Nanobody replacements at the surface of a bacterial acylphosphatase

The surface that this nanobody covers on bacterial acylphosphatase includes the exposed face of a helix, the β-strand beside it, an adjoining loop and part of a second helix. The structures and binding effects described here all come from computation, and none has been measured.

Target sequence: MKVHWKITLLGKVQGVWFRKSTQHEARKLGLTGFVKNEKDGSVYIEVEGEEAAVSEFVAWCSHGPDLASVKNVSMTKSDLEGFNSFVIA

Starting nanobody: EVQLVESGGGLVQAGGSLRLSCAASGFTFSTSAFGWYRQAPGKQRVVVASIYATGRAWYSNSVKGRFTISRDNAKNTVYLQMNSLKPEDTAVYYCAKIDINLYGGTLEVKFYWGQGTQVTVSS

Predicted starting complex, target first:
């Protein structure tokens, strides 16, 4: 079953290669959507794909890449958008 | 009740190996994601490796090529094989279960932790 999640990550998440690492992980899992830095220092993600793959992706987001320190993961379910790829926005 | 019990830590010389075990109970093991984390004195707890329900693994750059995470669904156990150990690997190692739970239309990621096992690597 396909799902769509809006995800906000707080902590030391910018300037640590988070967006590039996110793109790599999402693509490995066959997921689509996007990742971007927000002006408040957070990282924002929209991810779409099979529920099991999205669950694995979120587990990765809970720690992120080596240099990151993720303090909070907030997620809201949303309707499918039909993204075709996973991009850095 | 989620329970995670680590074992296999100890004192080892640099270049040596250890295998950590994390015995899990109180939940469905085969559909769960796990991680190994470590905390050196005076430092924050940091991720070392993760393993997902599919069996796919992720490794931090500091341990890639030296450590291997694995799972045995029949024994409800997660392992961390640590090879080519270095003094900087000295830490308390924690097994973690990573849960994603829905609360009021918002998912929350929750960690369940074991009590940890000490690994000390002497030079």
């Amino acid at each position: 079953m396909k799902v769509h999640w809006k995800i906000t990550l707080l902590g030391k998440v910018q300037g640590v290669w988070f967006r590039k690492s996110t793109q790599h992980e999402a693509r490995k899992l066959g997921l689509t959507g996007f990742v971007k830095n927000e002006k408040d220092g957070s990282v924002y993600i929209e991810v779409e794909g099979e529920e099991a793959a999205v669950s694995e992706f979120v587990a990765w987001c809970s720690h992120g890449p080596d240099l990151a320190s993720v303090k909070n993961v907030s997620m809201t379910k949303s309707d499918l958008e039909g993204f075709n790829s996973f991009v850095i926005a | 009740e989620v329970q995670l019990v680590e074992s296999g830590g100890g004192l080892v010389q640099a270049g040596g190996s250890l295998r950590l075990s994390c015995a899990a109970s109180g939940f469905t093991f085969s559909t769960s994601a796990f991680g190994w984390y470590r905390q050196a004195p005076g430092k924050q707890r940091v991720v070392v490796a993760s393993i997902y329900a599919t069996g796919r693994a992720w490794y931090s750059n500091s341990v890639k090529g030296r450590f291997t995470i694995s799972r045995d669904n029949a024994k409800n156990t997660v392992y961390l094989q640590m090879n080519s150990l270095k003094p900087e690997d000295t830490a308390v190692y924690y097994c973690a279960k990573i849960d994603i739970n829905l609360y009021g239309g918002t998912l929350e990621v929750k960690f369940y932790w074991g009590q940890g096992t000490q690994v000390t690597v002497s030079s």

Residues are numbered sequentially along each chain, without an antibody numbering scheme. The nanobody's CDR2 lies against the target helix bearing E56, A59 and H63, while its CDR3 reaches from that helix to the strand bearing V73 and M75. Each step modifies the baseline, meaning the best design so far, and is compared with it.

Step 1. Problem: Binder R56, in CDR2, forms salt bridges with target E25 and E56, although it also sits near the positive K28. What does R56→Y do? Solution: It is predicted to weaken binding greatly, and the baseline stays. No reliable pose emerges, so the tyrosine's contacts are unknown. A neutral ring cannot form salt bridges, and their loss probably outweighs any relief from repulsion by K28.

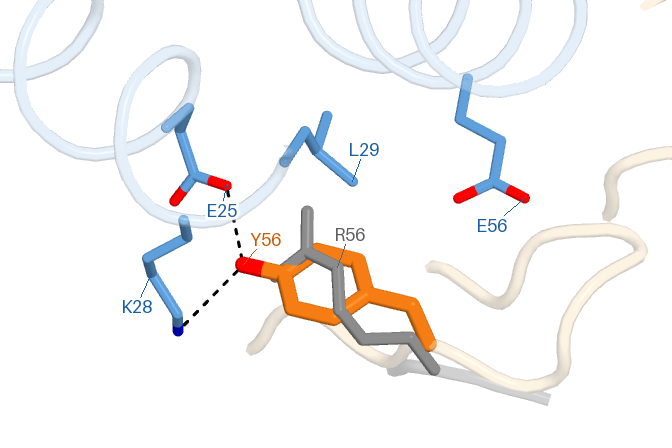
R56→Y, with the old side chain in gray, the new one in orange, and target E25, K28, L29 and E56 in blue. These views use one predicted model apiece and draw its polar contacts as dashes; only those that persist from model to model count as bonds in the text.

Step 2. Problem: Binder W58 in CDR2 rests against target W60 and H63, and binder F111 in CDR3 against target S62. How does W58→M + F111→I fare? Solution: The calculation strongly disfavors the pair, which is dropped. The nanobody has no dependable placement. Losing broad aromatic surfaces may be the cause, but this step cannot divide the blame between the replacements.

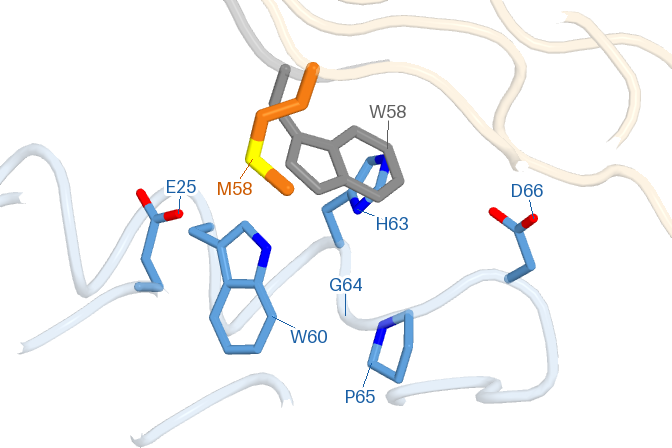
W58→M, shown with target E25, W60 and H63 through D66.

Step 3. Problem: Binder Y52 in CDR2 touches target E56 and A59. Binder L107 in CDR3 touches target W5 and M75, and its backbone hydrogen-bonds to that of M75. What follows from Y52→N + L107→T? Solution: This variant is predicted to bind far more weakly and is set aside. Its pose is too uncertain to interpret. Both replacements put smaller polar groups where larger side chains pack, so either or both could be responsible.

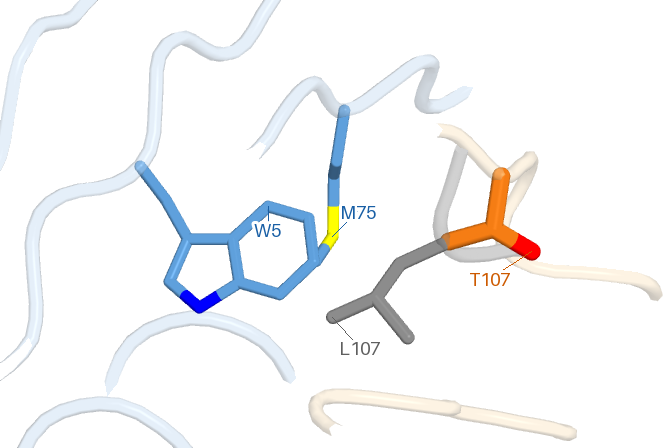
L107→T, shown with target W5 and M75.

Step 4. Problem: Binder V109, in CDR3, lies against V73 on the target strand. Does the added carbon of V109→I matter? Solution: Predicted binding is essentially unchanged, so valine stays. Isoleucine keeps the V73 contact and also reaches target S62. There seems to be room for a slightly larger β-branched side chain, but little reward for it.

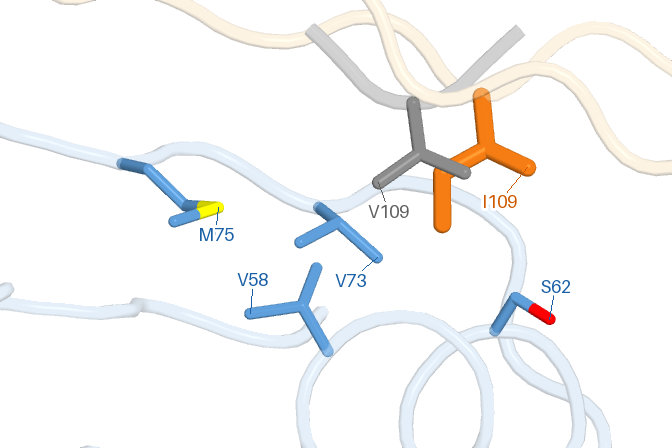
V109→I among target V58, S62, V73 and M75.

Step 5. Problem: Binder R56 pairs with target E25 and E56 from the end of a long, flexible side chain. What happens with R56→M, which is also flexible but uncharged? Solution: The replacement is computed to be highly unfavorable, and arginine remains. No trustworthy pose is found. Since methionine and tyrosine fare alike, the likely requirement is the positive, hydrogen-bonding tip that both lack.

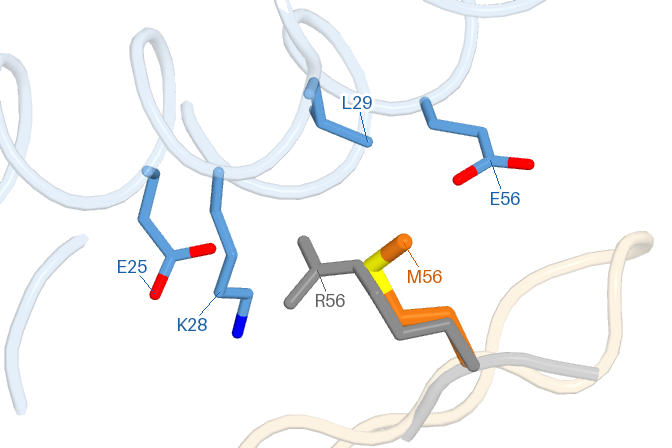
R56→M near target E25, K28, L29 and E56.

Step 6. Problem: Binder W58 lays its indole ring against target W60 and H63. What is the effect of W58→V alone? Solution: Binding is predicted to weaken sharply, leaving the baseline as it is. The complex cannot be modelled with confidence, but valine is probably too small to cover those target rings. Losing tryptophan could therefore explain step 2 as well, though the role of binder F111 remains open.

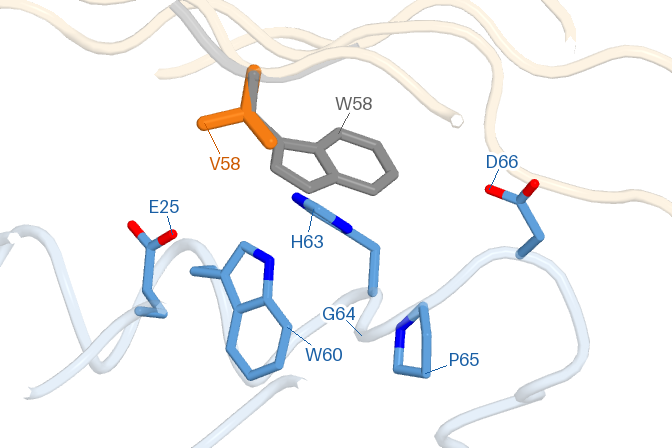
W58→V, shown with target E25, W60 and H63 through D66.

Step 7. Problem: Binder I100, in CDR3, contacts V58 on the target helix. How does the more polar I100→H compare? Solution: The calculation finds little difference, and isoleucine is retained. Histidine still touches V58 and adds a hydrogen bond to target S55. That bond may only repay the cost of taking the polar groups out of water.

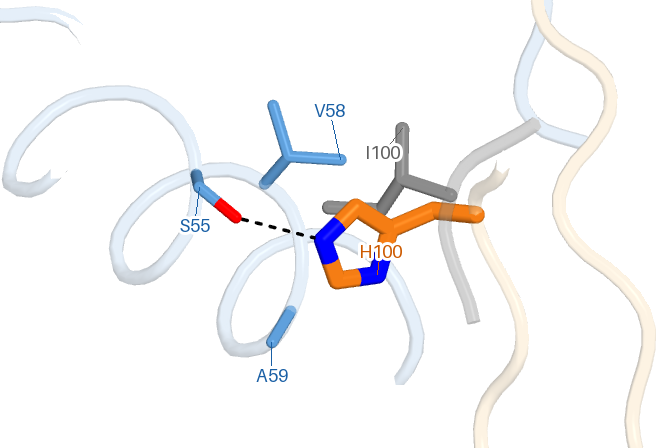
I100→H beside target S55, V58 and A59.

Step 8. Problem: Binder L107 sits against target W5 and M75 and shares a backbone hydrogen bond with M75. What does L107→T do by itself? Solution: It is predicted to strengthen binding greatly, and this design becomes the baseline. Threonine preserves those contacts, while binder L102 gains contact with target S55 and binder E108 with target S74. Being β-branched, threonine suits an extended backbone and may seat CDR3 better along the target strand. Suspicion for step 3 now falls on Y52→N.

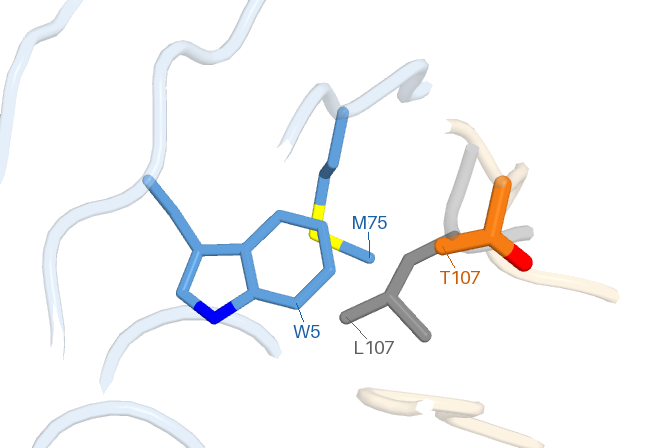
L107→T beside target W5 and M75.

Step 9. Problem: In the new baseline, binder I100 touches target V58 and A59. What comes of trimming it with I100→V? Solution: The variant is predicted to bind more tightly and is carried forward. Valine holds on to V58 and A59 and also meets target S55. Histidine reaches S55 too, without benefit in the earlier baseline, so the gain more plausibly reflects a compact nonpolar group fitting closely against the helix.

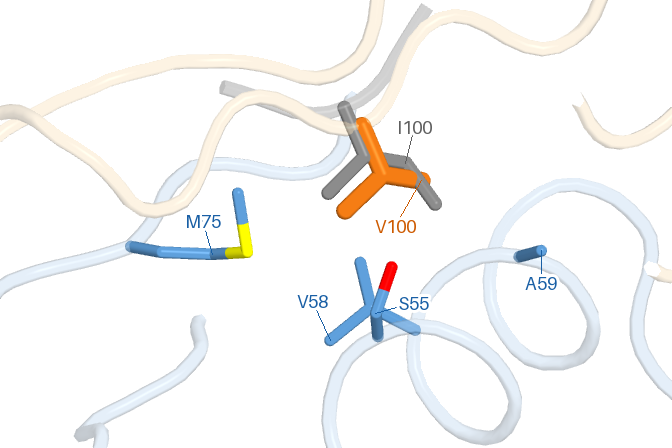
I100→V among target S55, V58, A59 and M75.

Step 10. Problem: Binder G105, in CDR3, makes a backbone hydrogen bond with the backbone of target K77. How does the interface respond to G105→P? Solution: The replacement is disfavored by the calculation, so glycine stays. Proline has no consistent contact with the target, and binder L102 and E108 lose touch with target V54 and S74, respectively. Proline lacks an amide hydrogen and restricts backbone angles, either of which could disturb the loop's pairing with the strand.

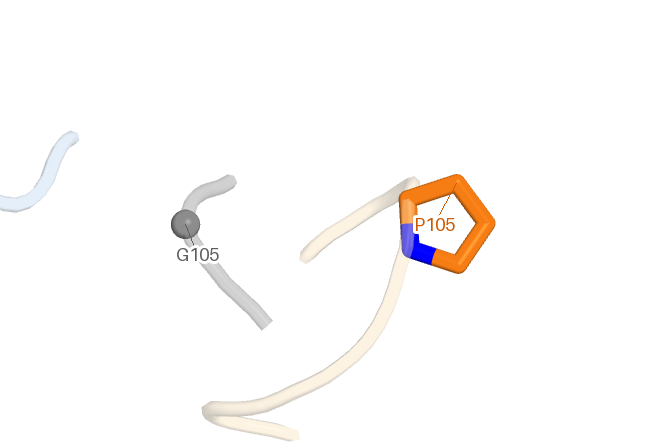
G105→P, with the old binder laid onto the new pose and no target residue near enough to draw.

Step 11. Problem: Binder T54 in CDR2 hydrogen-bonds to target E56, while binder G104 in CDR3 only grazes target W5 and K77. What does T54→S + G104→V bring? Solution: The pair is computed to be favorable, and both enter the baseline. Serine keeps the bond to E56, and valine just brushes W5. Binder L102 gains contact with target E51, while binder T107 leaves W5. A small adjustment of CDR3 may help, but the contacts give no clear explanation, and neither replacement can be credited alone.

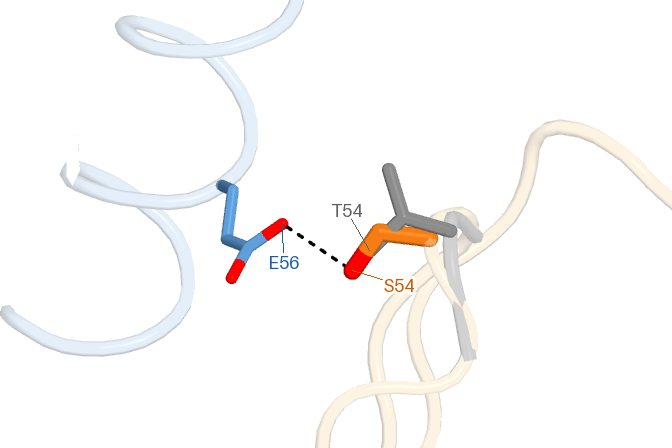
T54→S beside target E56.

Step 12. Problem: Binder Y52 now lies against target E56, A59 and W60 and hydrogen-bonds to H63. What is the result of Y52→N on its own? Solution: Much weaker binding is predicted, and tyrosine is kept. Asparagine makes only glancing contact with E56. Binder R56 also loses its salt bridge to target E25, and binder I98 and V100 part from target A59 and S55, respectively. The ring appears to brace its neighbors on the helix, which would also account for step 3.

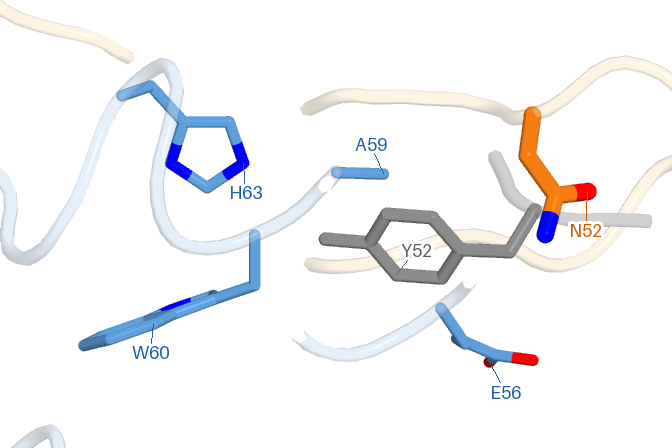
Y52→N among target E56, A59, W60 and H63.

Step 13. Problem: Binder I98, in CDR3, covers the small side chain of target A59. How does I98→D fare? Solution: The calculation strongly disfavors it, and it is not adopted. Aspartate hydrogen-bonds to target S62, and the nanobody shifts. New contacts appear, including binder V47 with target D66 and binder R56 with target L29, but binder N61 loses its hydrogen bonds to D66. A partly buried charge at a nonpolar spot probably costs more than the new bond returns.

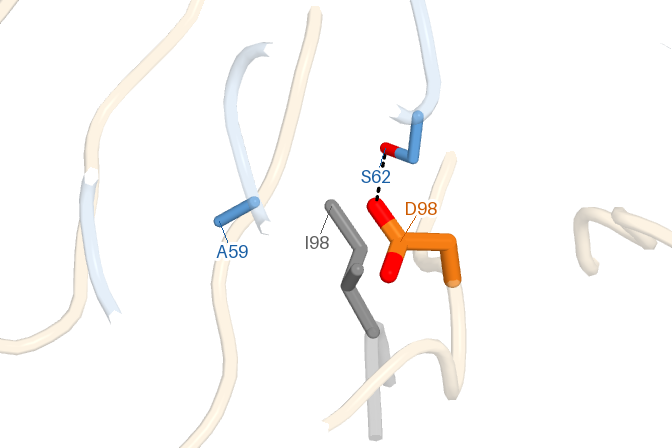
I98→D beside target A59 and S62.

Step 14. Problem: Binder V109 touches target V73 and, in this baseline, pairs with its backbone. What happens with the much larger V109→W? Solution: The design is predicted to bind far more weakly, so the baseline holds. Tryptophan contacts target V58, S62, V70 and V73, and its backbone bond moves to target K71. Other CDR3 contacts form, but hydrogen bonds from binder Y52 to target H63 and from binder N61 to target D66 are lost. The bulky ring seems to force the strand pairing out of register.

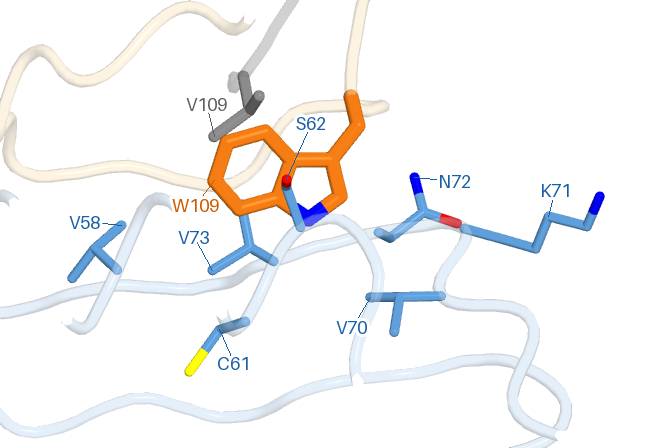
V109→W, with the old binder laid onto the new pose, near target V58, C61, S62 and V70 through V73.

Step 15. Problem: Binder E108, in CDR3, hydrogen-bonds to target N72 and rests on S74. Does removing its charge with E108→Q change anything? Solution: The computed effect is about neutral, and glutamate stays. Glutamine makes the same contacts, and binder W58 picks up target P65. Hydrogen bonding without a charge appears sufficient here.

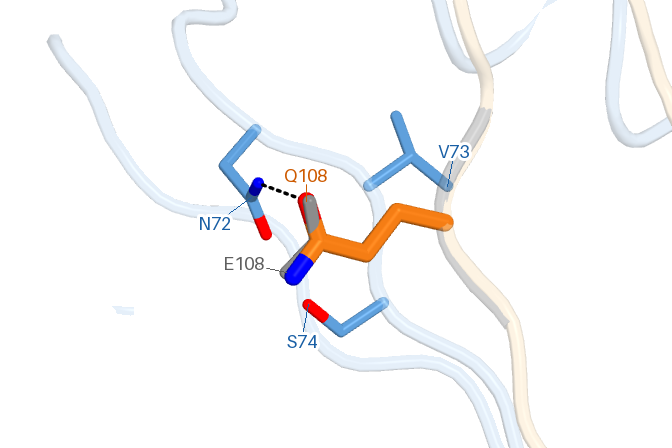
E108→Q beside target N72, V73 and S74.

Step 16. Problem: Binder V109 meets target V73 through both side chain and backbone. What does the longer, unbranched V109→M do? Solution: It is predicted to weaken binding substantially and is discarded. Methionine keeps the V73 interactions and reaches target V58 and S62, while binder T106 gains a hydrogen bond to target T76. However, binder G105 loses its backbone bond to target K77, and binder L102 and E108 separate from target E51 and S74. With isoleucine tolerated and tryptophan not, this position seems to need a compact, β-branched residue.

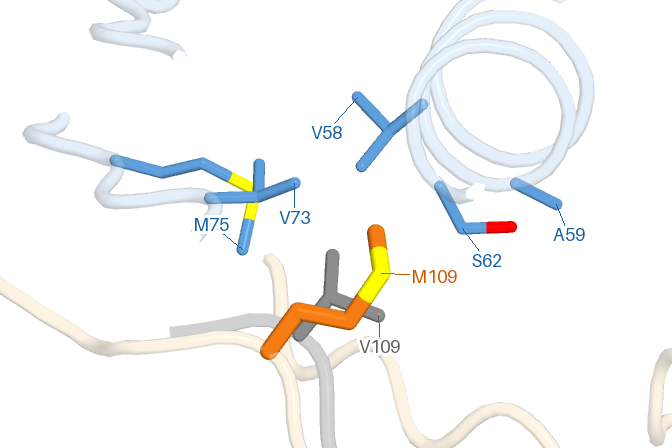
V109→M among target V58, A59, S62, V73 and M75.

The best design overall is that of step 11, carrying T54→S + I100→V + G104→V + L107→T. It is predicted to bind far more tightly than the starting nanobody, with a confidently modelled interface.

Final nanobody: EVQLVESGGGLVQAGGSLRLSCAASGFTFSTSAFGWYRQAPGKQRVVVASIYASGRAWYSNSVKGRFTISRDNAKNTVYLQMNSLKPEDTAVYYCAKIDVNLYVGTTEVKFYWGQGTQVTVSS

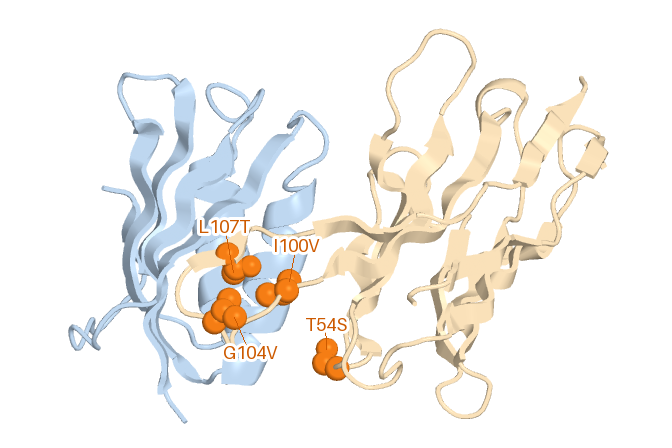
The whole final complex, with the target in pale blue, the binder in pale orange and side chains that differ from the start as orange spheres.

What does this target want from a binder? Over its helices, the predictions favor large aromatics at binder Y52 and W58, around target W60 and H63, and a positive R56 to meet target E25 and E56. They favor nonpolar side chains at binder I98 and V100, near target A59. A small hydroxyl residue at binder position 54 keeps a hydrogen bond to target E56.

Along the target strand, the predictions favor a CDR3 that pairs backbone to backbone through binder G105, T107 and V109, with threonine at 107 and a compact β-branched residue at 109. Binder position 108 accepts either glutamate or glutamine. The binder changes to avoid are shrinking Y52 or W58, neutralizing R56, and placing aspartate at 98, proline at 105, or a long or bulky side chain at 109. Added contacts bring no predicted benefit in this series when they displace the helix packing or the strand pairing.